# Designing a minibinder for a bacterial multi-ubiquitin domain-containing protein

The target is a multi-ubiquitin domain-containing protein from bacteria.

Target sequence: MSTQNENAAGGGARGKPPSSKLVEIEVNGNPVEMAKEEASGLEVKQAAIAQGVNIQANFVLQQELPNGSSKIIGDDDPVHLHKHLRFTAIAPDDNS

Starting binder sequence: SAEIEAEVEEVARDFPPRQARLLRFAYRYGINSRLLRLLLFNFREYRRYRRAAGSPRARRQARYNRRFLLYYLRQLRRAYRRAAA

Predicted starting complex, target first:
């Protein structure tokens, strides 16, 4: 068994990533490593949380698209990941 | 470009004078073109969904676009303050 990151709360240890290909994306300006190229919006947020990004799973996720457009990504929406994708996650409500 | 300038003016009319001045300044001097474009797009989406707010889904979408545009406005203000320091 190779070295693993087992410091995530609550879960049992996972085995090796299924692939050696890693995709680095950004969430709120922080690099986040993804072990796969297909992920849900929730999985993007969970990976960011596990890697120390200061967000919560209920935050609203937005993917930056070319030419300054953007797309809000629901928790169950599939996302095809590639290098340099940028996401922003913010609280769903203002202090309510 | 003329299209982006017109959009900046349209957006600026809906904001209080200080925020409107920030938007115009950021466009004119290229403070952070990426943040400005994200802000403008979310404002357009906010208006589109607000006008179409016949369903809970459209209202939720409008709320989220409004939160993102305000978030990008704050980020743009921070970028401006850093450039002015």
């Amino acid at each position: 068994m190779s070295t693993q990151n087992e410091n995530a709360a609550g879960g049992g240890a996972r085995g090796k990533p299924p692939s050696s290909k890693l995709v680095e994306i950004e969430v709120n300006g922080n690099p986040v490593e993804m072990a796969k190229e297909e992920a849900s919006g929730l999985e993007v947020k969970q990976a960011a949380i596990a890697q120390g990004v200061n967000i919560q799973a209920n935050f609203v996720l937005q993917q930056e698209l070319p030419n300054g457009s953007s797309k809000i990504i629901g928790d169950d929406d599939p996302v095809h990941l590639h290098k340099h994708l940028r996401f922003t996650a913010i609280a769903p409500d203002d202090n309510s | 470009s003329a299209e982006i300038e017109a959009e900046v003016e349209e957006v600026a009319r809906d904001f209080p004078p200080r925020q409107a001045r920030l938007l115009r300044f950021a466009y004119r001097y290229g403070i952070n073109s990426r943040l400005l474009r994200l802000l403008l797009f979310n404002f357009r989406e906010y208006r589109r969904y607000r006008r179409a707010a016949g369903s809970p889904r459209a209202r939720r979408q409008a709320r989220y676009n409004r939160r993102f545009l305000l978030y990008y406005l704050r980020q743009l203000r921070r970028a401006y303050r850093r450039a002015a320091a």

Every structure and every shift in binding described here is predicted by computation, and none has been measured.

## The binder's third and fourth helices

### Step 1: What does L38->M + Y64->W do to the starting binder?

Result: Predicted binding is much weaker. On helix 3, binder L38 rests against target E64, and methionine extends that contact to target S70. On helix 4, W64 covers target V60 and I72 just as tyrosine does. Meanwhile binder N42 loses its hydrogen bond to target S70, so the longer methionine may be crowding it. The starting binder remains the working design, to which each step is applied and compared.

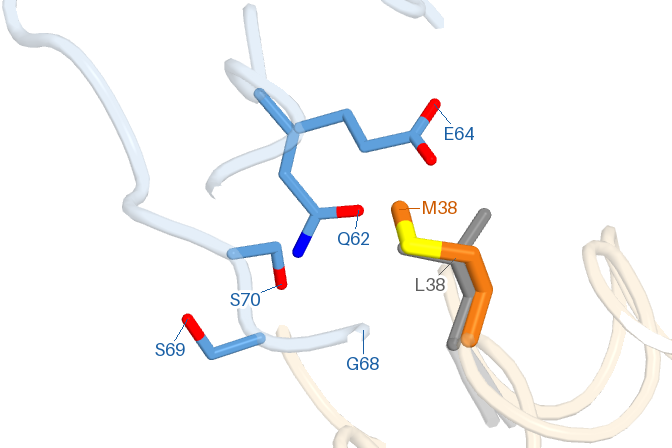
L38->M near target E64 and S70, with the old side chain in gray, the new one in orange and target residues in blue. In every panel, a dashed line is a polar contact in that particular model; some don't hold up in repeat predictions, and the text doesn't count them.

### Step 2: How does the binder respond to R34->Y + Y71->W?

Result: It ranks far worse, and the prediction cannot place it reliably. Binder R34, on helix 3, forms a salt bridge with target E64, while binder Y71, on helix 4, lies against target T88 and I90. Tyrosine cannot supply arginine's charge, and tryptophan may be too bulky for its site. Either could be responsible.

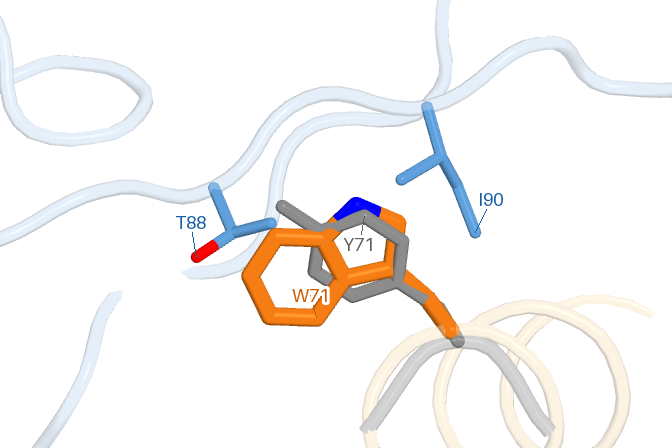
Y71->W beside target T88 and I90, overlaid on the working design's pose.

### Step 3: What follows from R34->Q + F41->L + N42->G + F68->M?

Result: The variant comes out far behind in the prediction, with no dependable binding arrangement. In the working design, binder F41 sits on target S69 and S70, and binder N42 hydrogen-bonds to target Q62 and S70. Binder F68 spans target V60, Q62, I72, T88 and I90. Losing these rings, the asparagine amide and the charge at 34 probably undermines both helices.

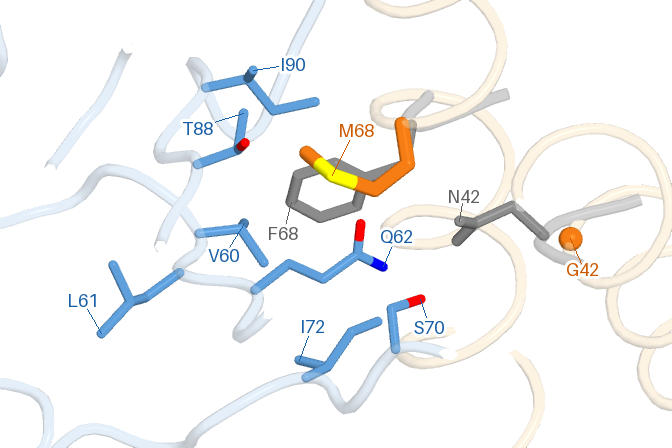
F68->M + N42->G near target V60, Q62, S70 and I90, superimposed on the working design's pose.

### Step 4: What happens with R37->F + L38->I + N42->D + R67->Y?

Result: The predicted effect is strongly negative. Binder F37 only grazes target G68, as arginine does, and I38 touches target E64 and G68. Binder D42 keeps the hydrogen bond to target Q62 but drops the one to S70. On helix 4, Y67 stays against target P92 and D93 without arginine's salt bridge to D94. The binder also becomes less positive opposite an acidic surface, which may contribute.

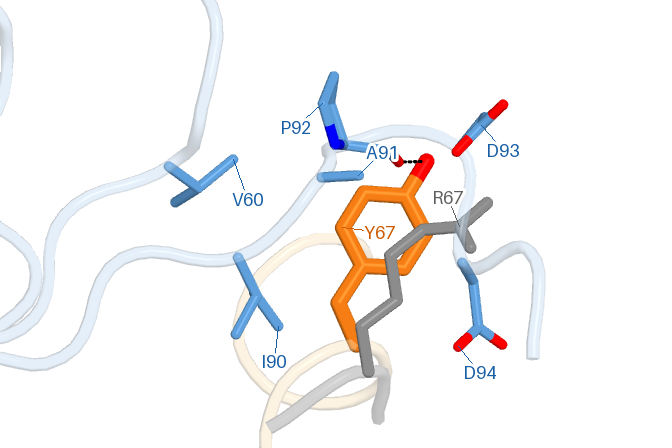
R67->Y alongside target P92, D93 and D94.

## Binder positions facing the target's strands

### Step 5: How does N42->D + F68->Q fare?

Result: Predicted binding is far weaker, and the binder's position becomes uncertain. Glutamine at 68 offers a polar amide to the mostly nonpolar target patch that phenylalanine covers. Aspartate at 42 can accept hydrogen bonds but, unlike asparagine, normally cannot donate them. Since step 4 retains a defined pose with D42, the missing ring is the likelier reason this one has none.

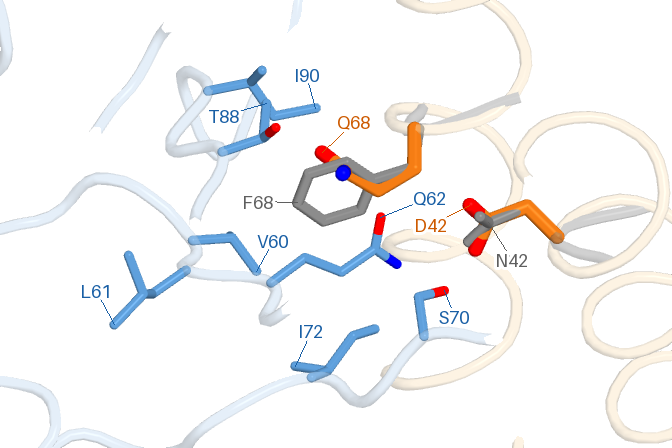
F68->Q + N42->D near target Q62, S70, I72 and I90, laid over the working design's pose.

### Step 6: Where does N42->E + Y71->E leave the design?

Result: It falls far behind in the prediction, without a trustworthy model of the complex. Glutamate is longer than the asparagine that links binder position 42 to target Q62 and S70. At 71, it replaces a ring with a charge beside nonpolar target I90. Both additions may also be repelled by the target's acidic residues.

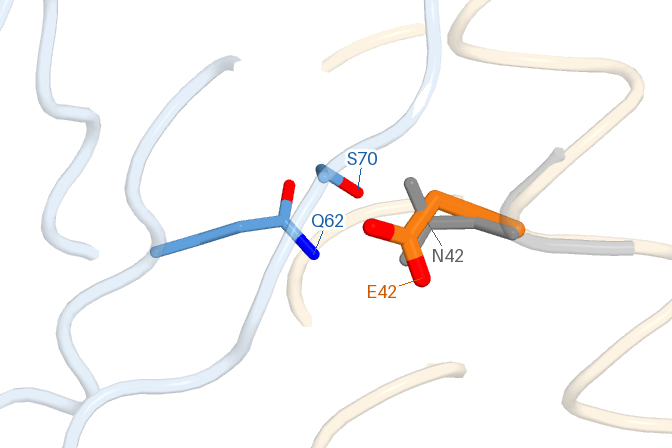
N42->E near target Q62 and S70, overlaid on the working design's pose.

### Step 7: What is the effect of A2->S + F41->H?

Result: Predicted binding is essentially unchanged. Binder position 2, on helix 1, has no lasting contact with the target either way. H41 keeps phenylalanine's contact with target S69 and S70 and adds hydrogen bonds to the backbone and side chain of S70, so a polar ring appears to suit these serines too. Elsewhere, binder R67 loses its hydrogen bond to the backbone of target P92. With no net gain, the working design stays as it is.

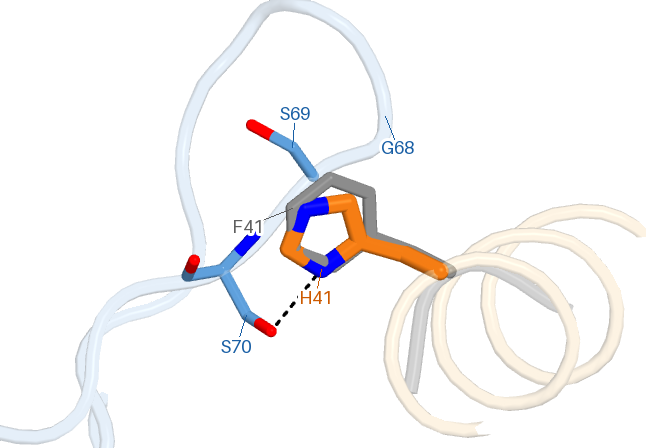
F41->H next to target G68, S69 and S70.

### Step 8: What comes of F68->Q + Y71->Q?

Result: The design ranks much worse, and no convincing pose emerges. These binder positions lie about a turn apart on helix 4, where their rings jointly cover target T88 and I90. Flexible, polar glutamines probably shield that surface from water less well.

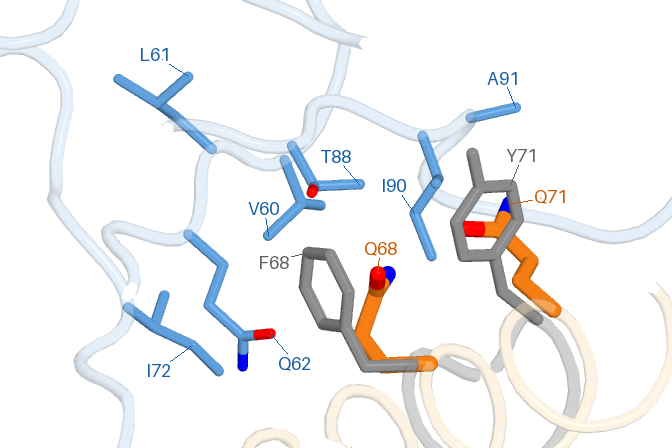
F68->Q + Y71->Q near target V60, T88 and I90, superimposed on the working design's pose.

### Step 9: How does L38->K + F41->I + R67->P + F68->A compare?

Result: Predicted binding is much weaker, and the placement is unreliable. Alanine at binder position 68 leaves little side chain to meet the target, and proline at 67 is likely to distort helix 4. Helix 3 also loses its ring over target S69 and S70. Lysine at 38 could in principle pair with target E64, but any benefit is hidden in this combination.

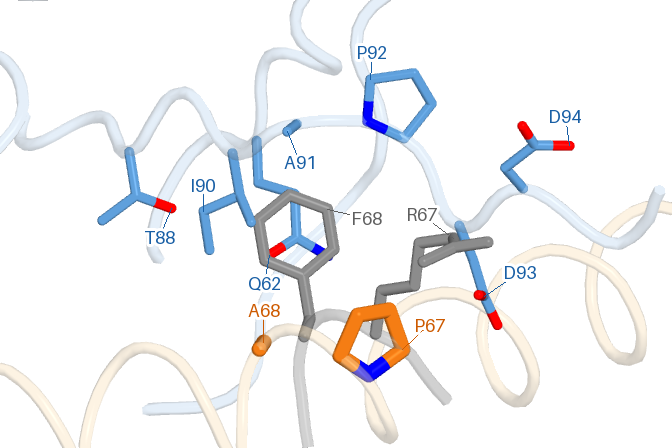
R67->P + F68->A with target Q62, T88, I90, P92 and D94.

### Step 10: What does R34->L + L38->M + F41->D + F68->Y do?

Result: The predicted effect is strongly negative, despite new hydrogen bonds. Binder Y68 keeps phenylalanine's contacts and bonds to the backbone of target V60, Q62 and T88. Binder D41 bonds to target S70, and M38 forms a backbone hydrogen bond with target G68. Binder R74 also gains a salt bridge to target D94.

On the other side, binder L34 gives up the salt bridge to target E64, and binder R67 and Y72 lose their bonds to target P92 and T88, respectively. Burying polar groups means stripping water from them, so the new bonds may not repay these losses.

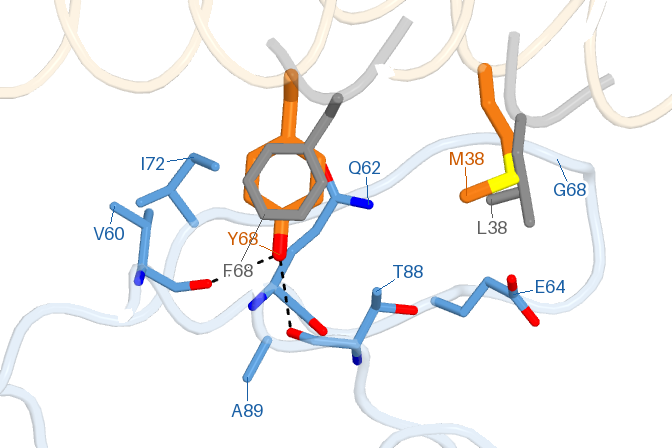
F68->Y + L38->M among target V60, Q62, E64, G68 and T88.

### Step 11: What happens to the binder with R34->E + R37->F + L38->F + N42->L?

Result: It ranks far worse and has no well-defined position on the target. All these changes fall on helix 3. Binder E34 would face the like charge of target E64, and L42 has no side-chain group to bond with target Q62 or S70. The phenylalanines add bulk opposite a largely polar surface, which may worsen the mismatch.

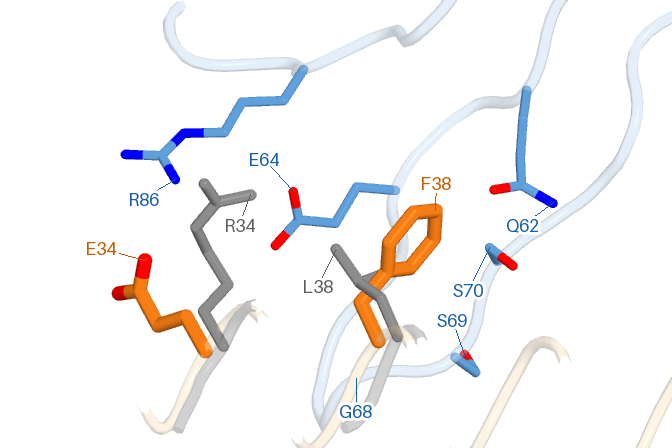
L38->F + R34->E near target E64, S70 and R86, laid over the working design's pose.

## Helix 4 and the target's C-terminal stretch

### Step 12: How does R67->G + L69->T fare?

Result: Predicted binding is stronger, and this variant becomes the working design. Binder R67 touches target P92 and D93, hydrogen-bonds to the backbone of P92 and forms a salt bridge with D94. Glycine gives all this up and merely brushes target I90. Binder position 69 makes no sustained contact before or after.

The contacts do not explain the gain. Holding a long arginine against a possibly mobile tail may be worth little, or threonine may alter how the binder's helices sit together.

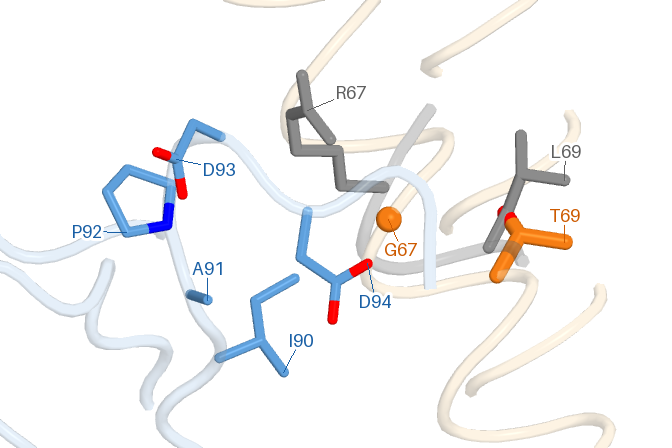
R67->G + L69->T with target I90, P92, D93 and D94.

### Step 13: What follows from Y27->R + R57->S + G67->R + T69->L?

Result: The variant comes out behind in the prediction. The restored binder R67 again touches target P92 and D93, with hydrogen bonds to the backbone of A91 and P92. Binder positions 27 (helix 2), 57 and 69 (helix 4) stay clear of the target. Reversing step 12 thus accompanies a decline, though the changes at 27 and 57 could share the cause. The working design keeps G67 and T69.

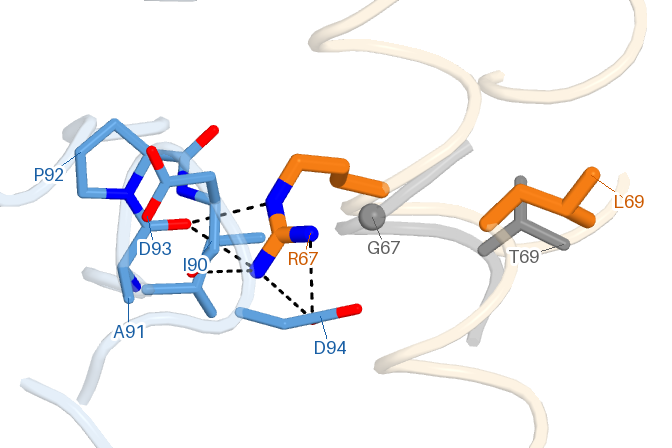
G67->R + T69->L with target A91, P92 and D93.

## The region around target E64 and G68

### Step 14: What is the effect of R34->E + F41->I + N65->I + R74->A?

Result: Predicted binding is far weaker, with no reliable pose. As in step 11, binder E34 turns an attraction to target E64 into a likely repulsion. Branched I41 may fit target S69 and S70 less well than a flat ring. On helix 4, the replaced N65 only skims target Q62 and I72, and R74 has no steady partner, so the helix 3 changes are the more obvious suspects.

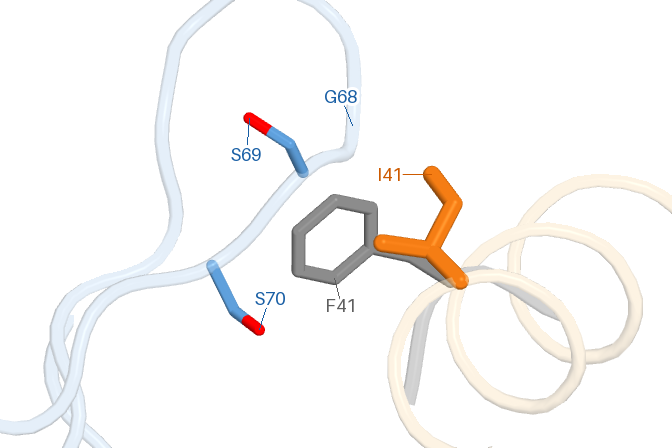
F41->I beside target G68, S69 and S70.

### Step 15: How does L38->N + R66->Q compare?

Result: It ranks worse. Binder N38 gains a hydrogen bond to target E64 but lacks leucine's contact with target G68, while binder position 66, on helix 4, remains out of contact. Elsewhere, binder N42 and Y72 lose their bonds to target S70 and Q62, respectively, and binder F68 leaves target I72. Leucine's shape may help seat the interface in a way that a new hydrogen bond cannot replace.

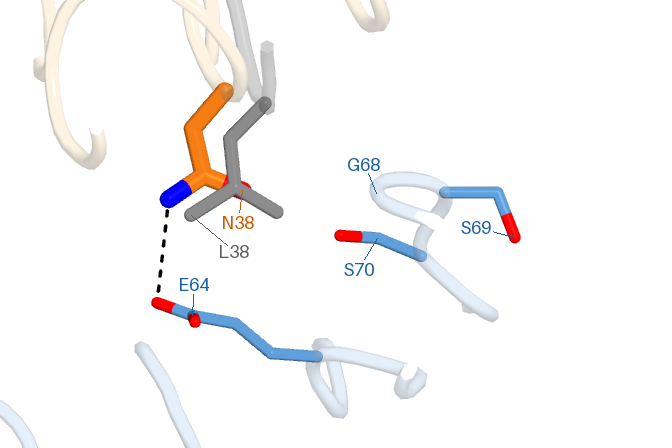
L38->N near target E64, G68 and S70.

### Step 16: What comes of R37->E + R63->V?

Result: The predicted effect is negative. Binder E37, like arginine, only grazes target N67 and G68, and V63 on helix 4 makes faint new contact with target P92 and D93. Binder Y72 gains contact and a hydrogen bond with target E64, but binder N42 loses its bond to target Q62. That loss, or the drop in positive charge near target acids, may account for the decline.

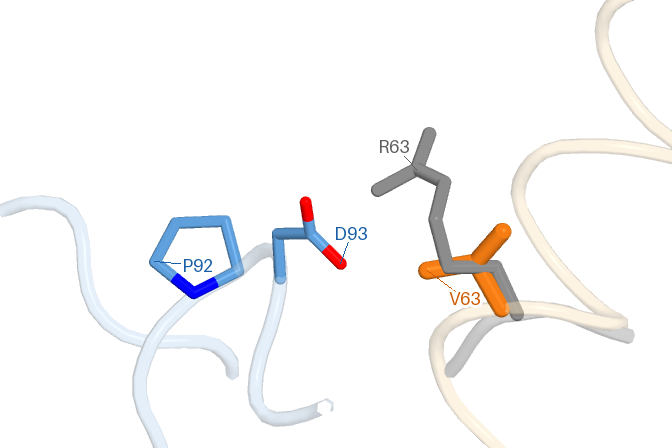
R63->V near target P92 and D93.

## The patch at target V60 and I72

### Step 17: What does Y64->F + F68->A do?

Result: The design ends up far behind in the prediction, and its placement is doubtful. Phenylalanine at binder position 64 retains the ring that meets target V60 and I72, removing only a hydroxyl. Alanine at 68 removes an entire ring from the middle of the interface. That is the more plausible cause, given the other F68 replacements.

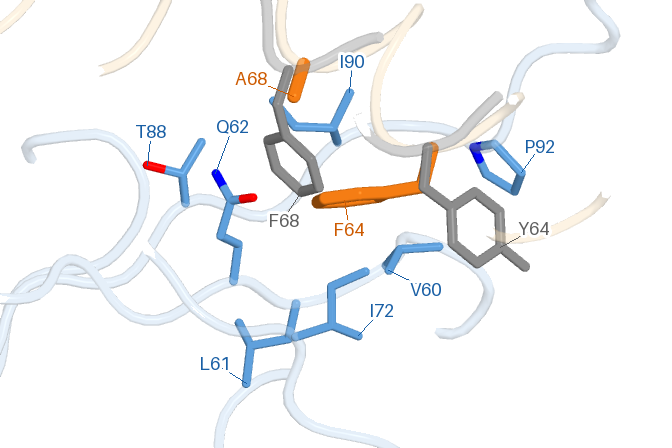
Y64->F + F68->A with target V60, Q62, I72, T88 and I90.

### Step 18: How does Q19->D + F43->Y + Y64->I + N65->Y fare?

Result: It ranks better and becomes the working design. Binder positions 19 (helix 2) and 43 (helix 3) have no persistent target contact before or after. Binder I64 keeps the contact with target V60 but releases I72. Binder Y65 now lies against target I72, which asparagine only skims, and binder F68 no longer touches it. Giving V60 and I72 separate nonpolar partners may improve the fit, although no single change can be credited.

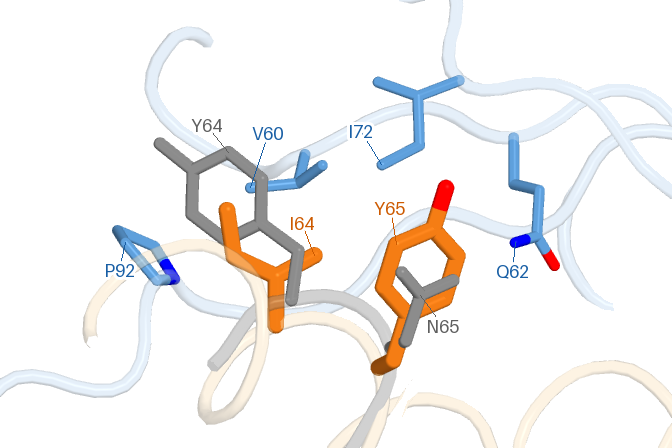
Y64->I + N65->Y with target V60, Q62 and I72.

## The complete interface

The best design overall comes from step 18 and carries Q19->D + F43->Y + Y64->I + N65->Y + R67->G + L69->T. It ranks better than the starting binder, and its interface is predicted with confidence.

Final binder sequence: SAEIEAEVEEVARDFPPRDARLLRFAYRYGINSRLLRLLLFNYREYRRYRRAAGSPRARRQARIYRGFTLYYLRQLRRAYRRAAA

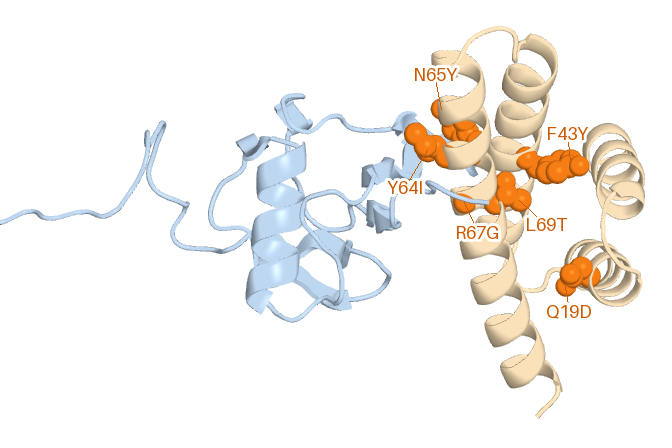
The whole final complex, with the target in pale blue, the binder in pale orange and side chains that differ from the start as orange spheres.

### What does this target want from a binder?

Because every step combines changes, preferences at individual positions are inferences. On helix 4, the predictions favor nonpolar cover for the target's strands. Binder F68 covers target V60, Q62, T88 and I90, and binder Y71 shares T88 and I90. Binder I64 meets target V60, and binder Y65 meets target I72. Binder Y72, never varied, hydrogen-bonds to target Q62 and T88.

On helix 3, they favor arginine at 34 to pair with target E64, even with positive target R86 nearby, and leucine at 38 against the same glutamate. Position 41 appears to suit a flat ring, phenylalanine or histidine, over target S69 and S70. At 42, they favor asparagine, which bonds to both target Q62 and S70.

The predictions disfavor combinations that remove the rings at 68 or 71, take the positive charge from 34, or put acidic or nonpolar residues at 42. Extra hydrogen bonds alone do not ensure stronger predicted binding, and a side chain at 67 reaching for target P92, D93 and D94 appears dispensable.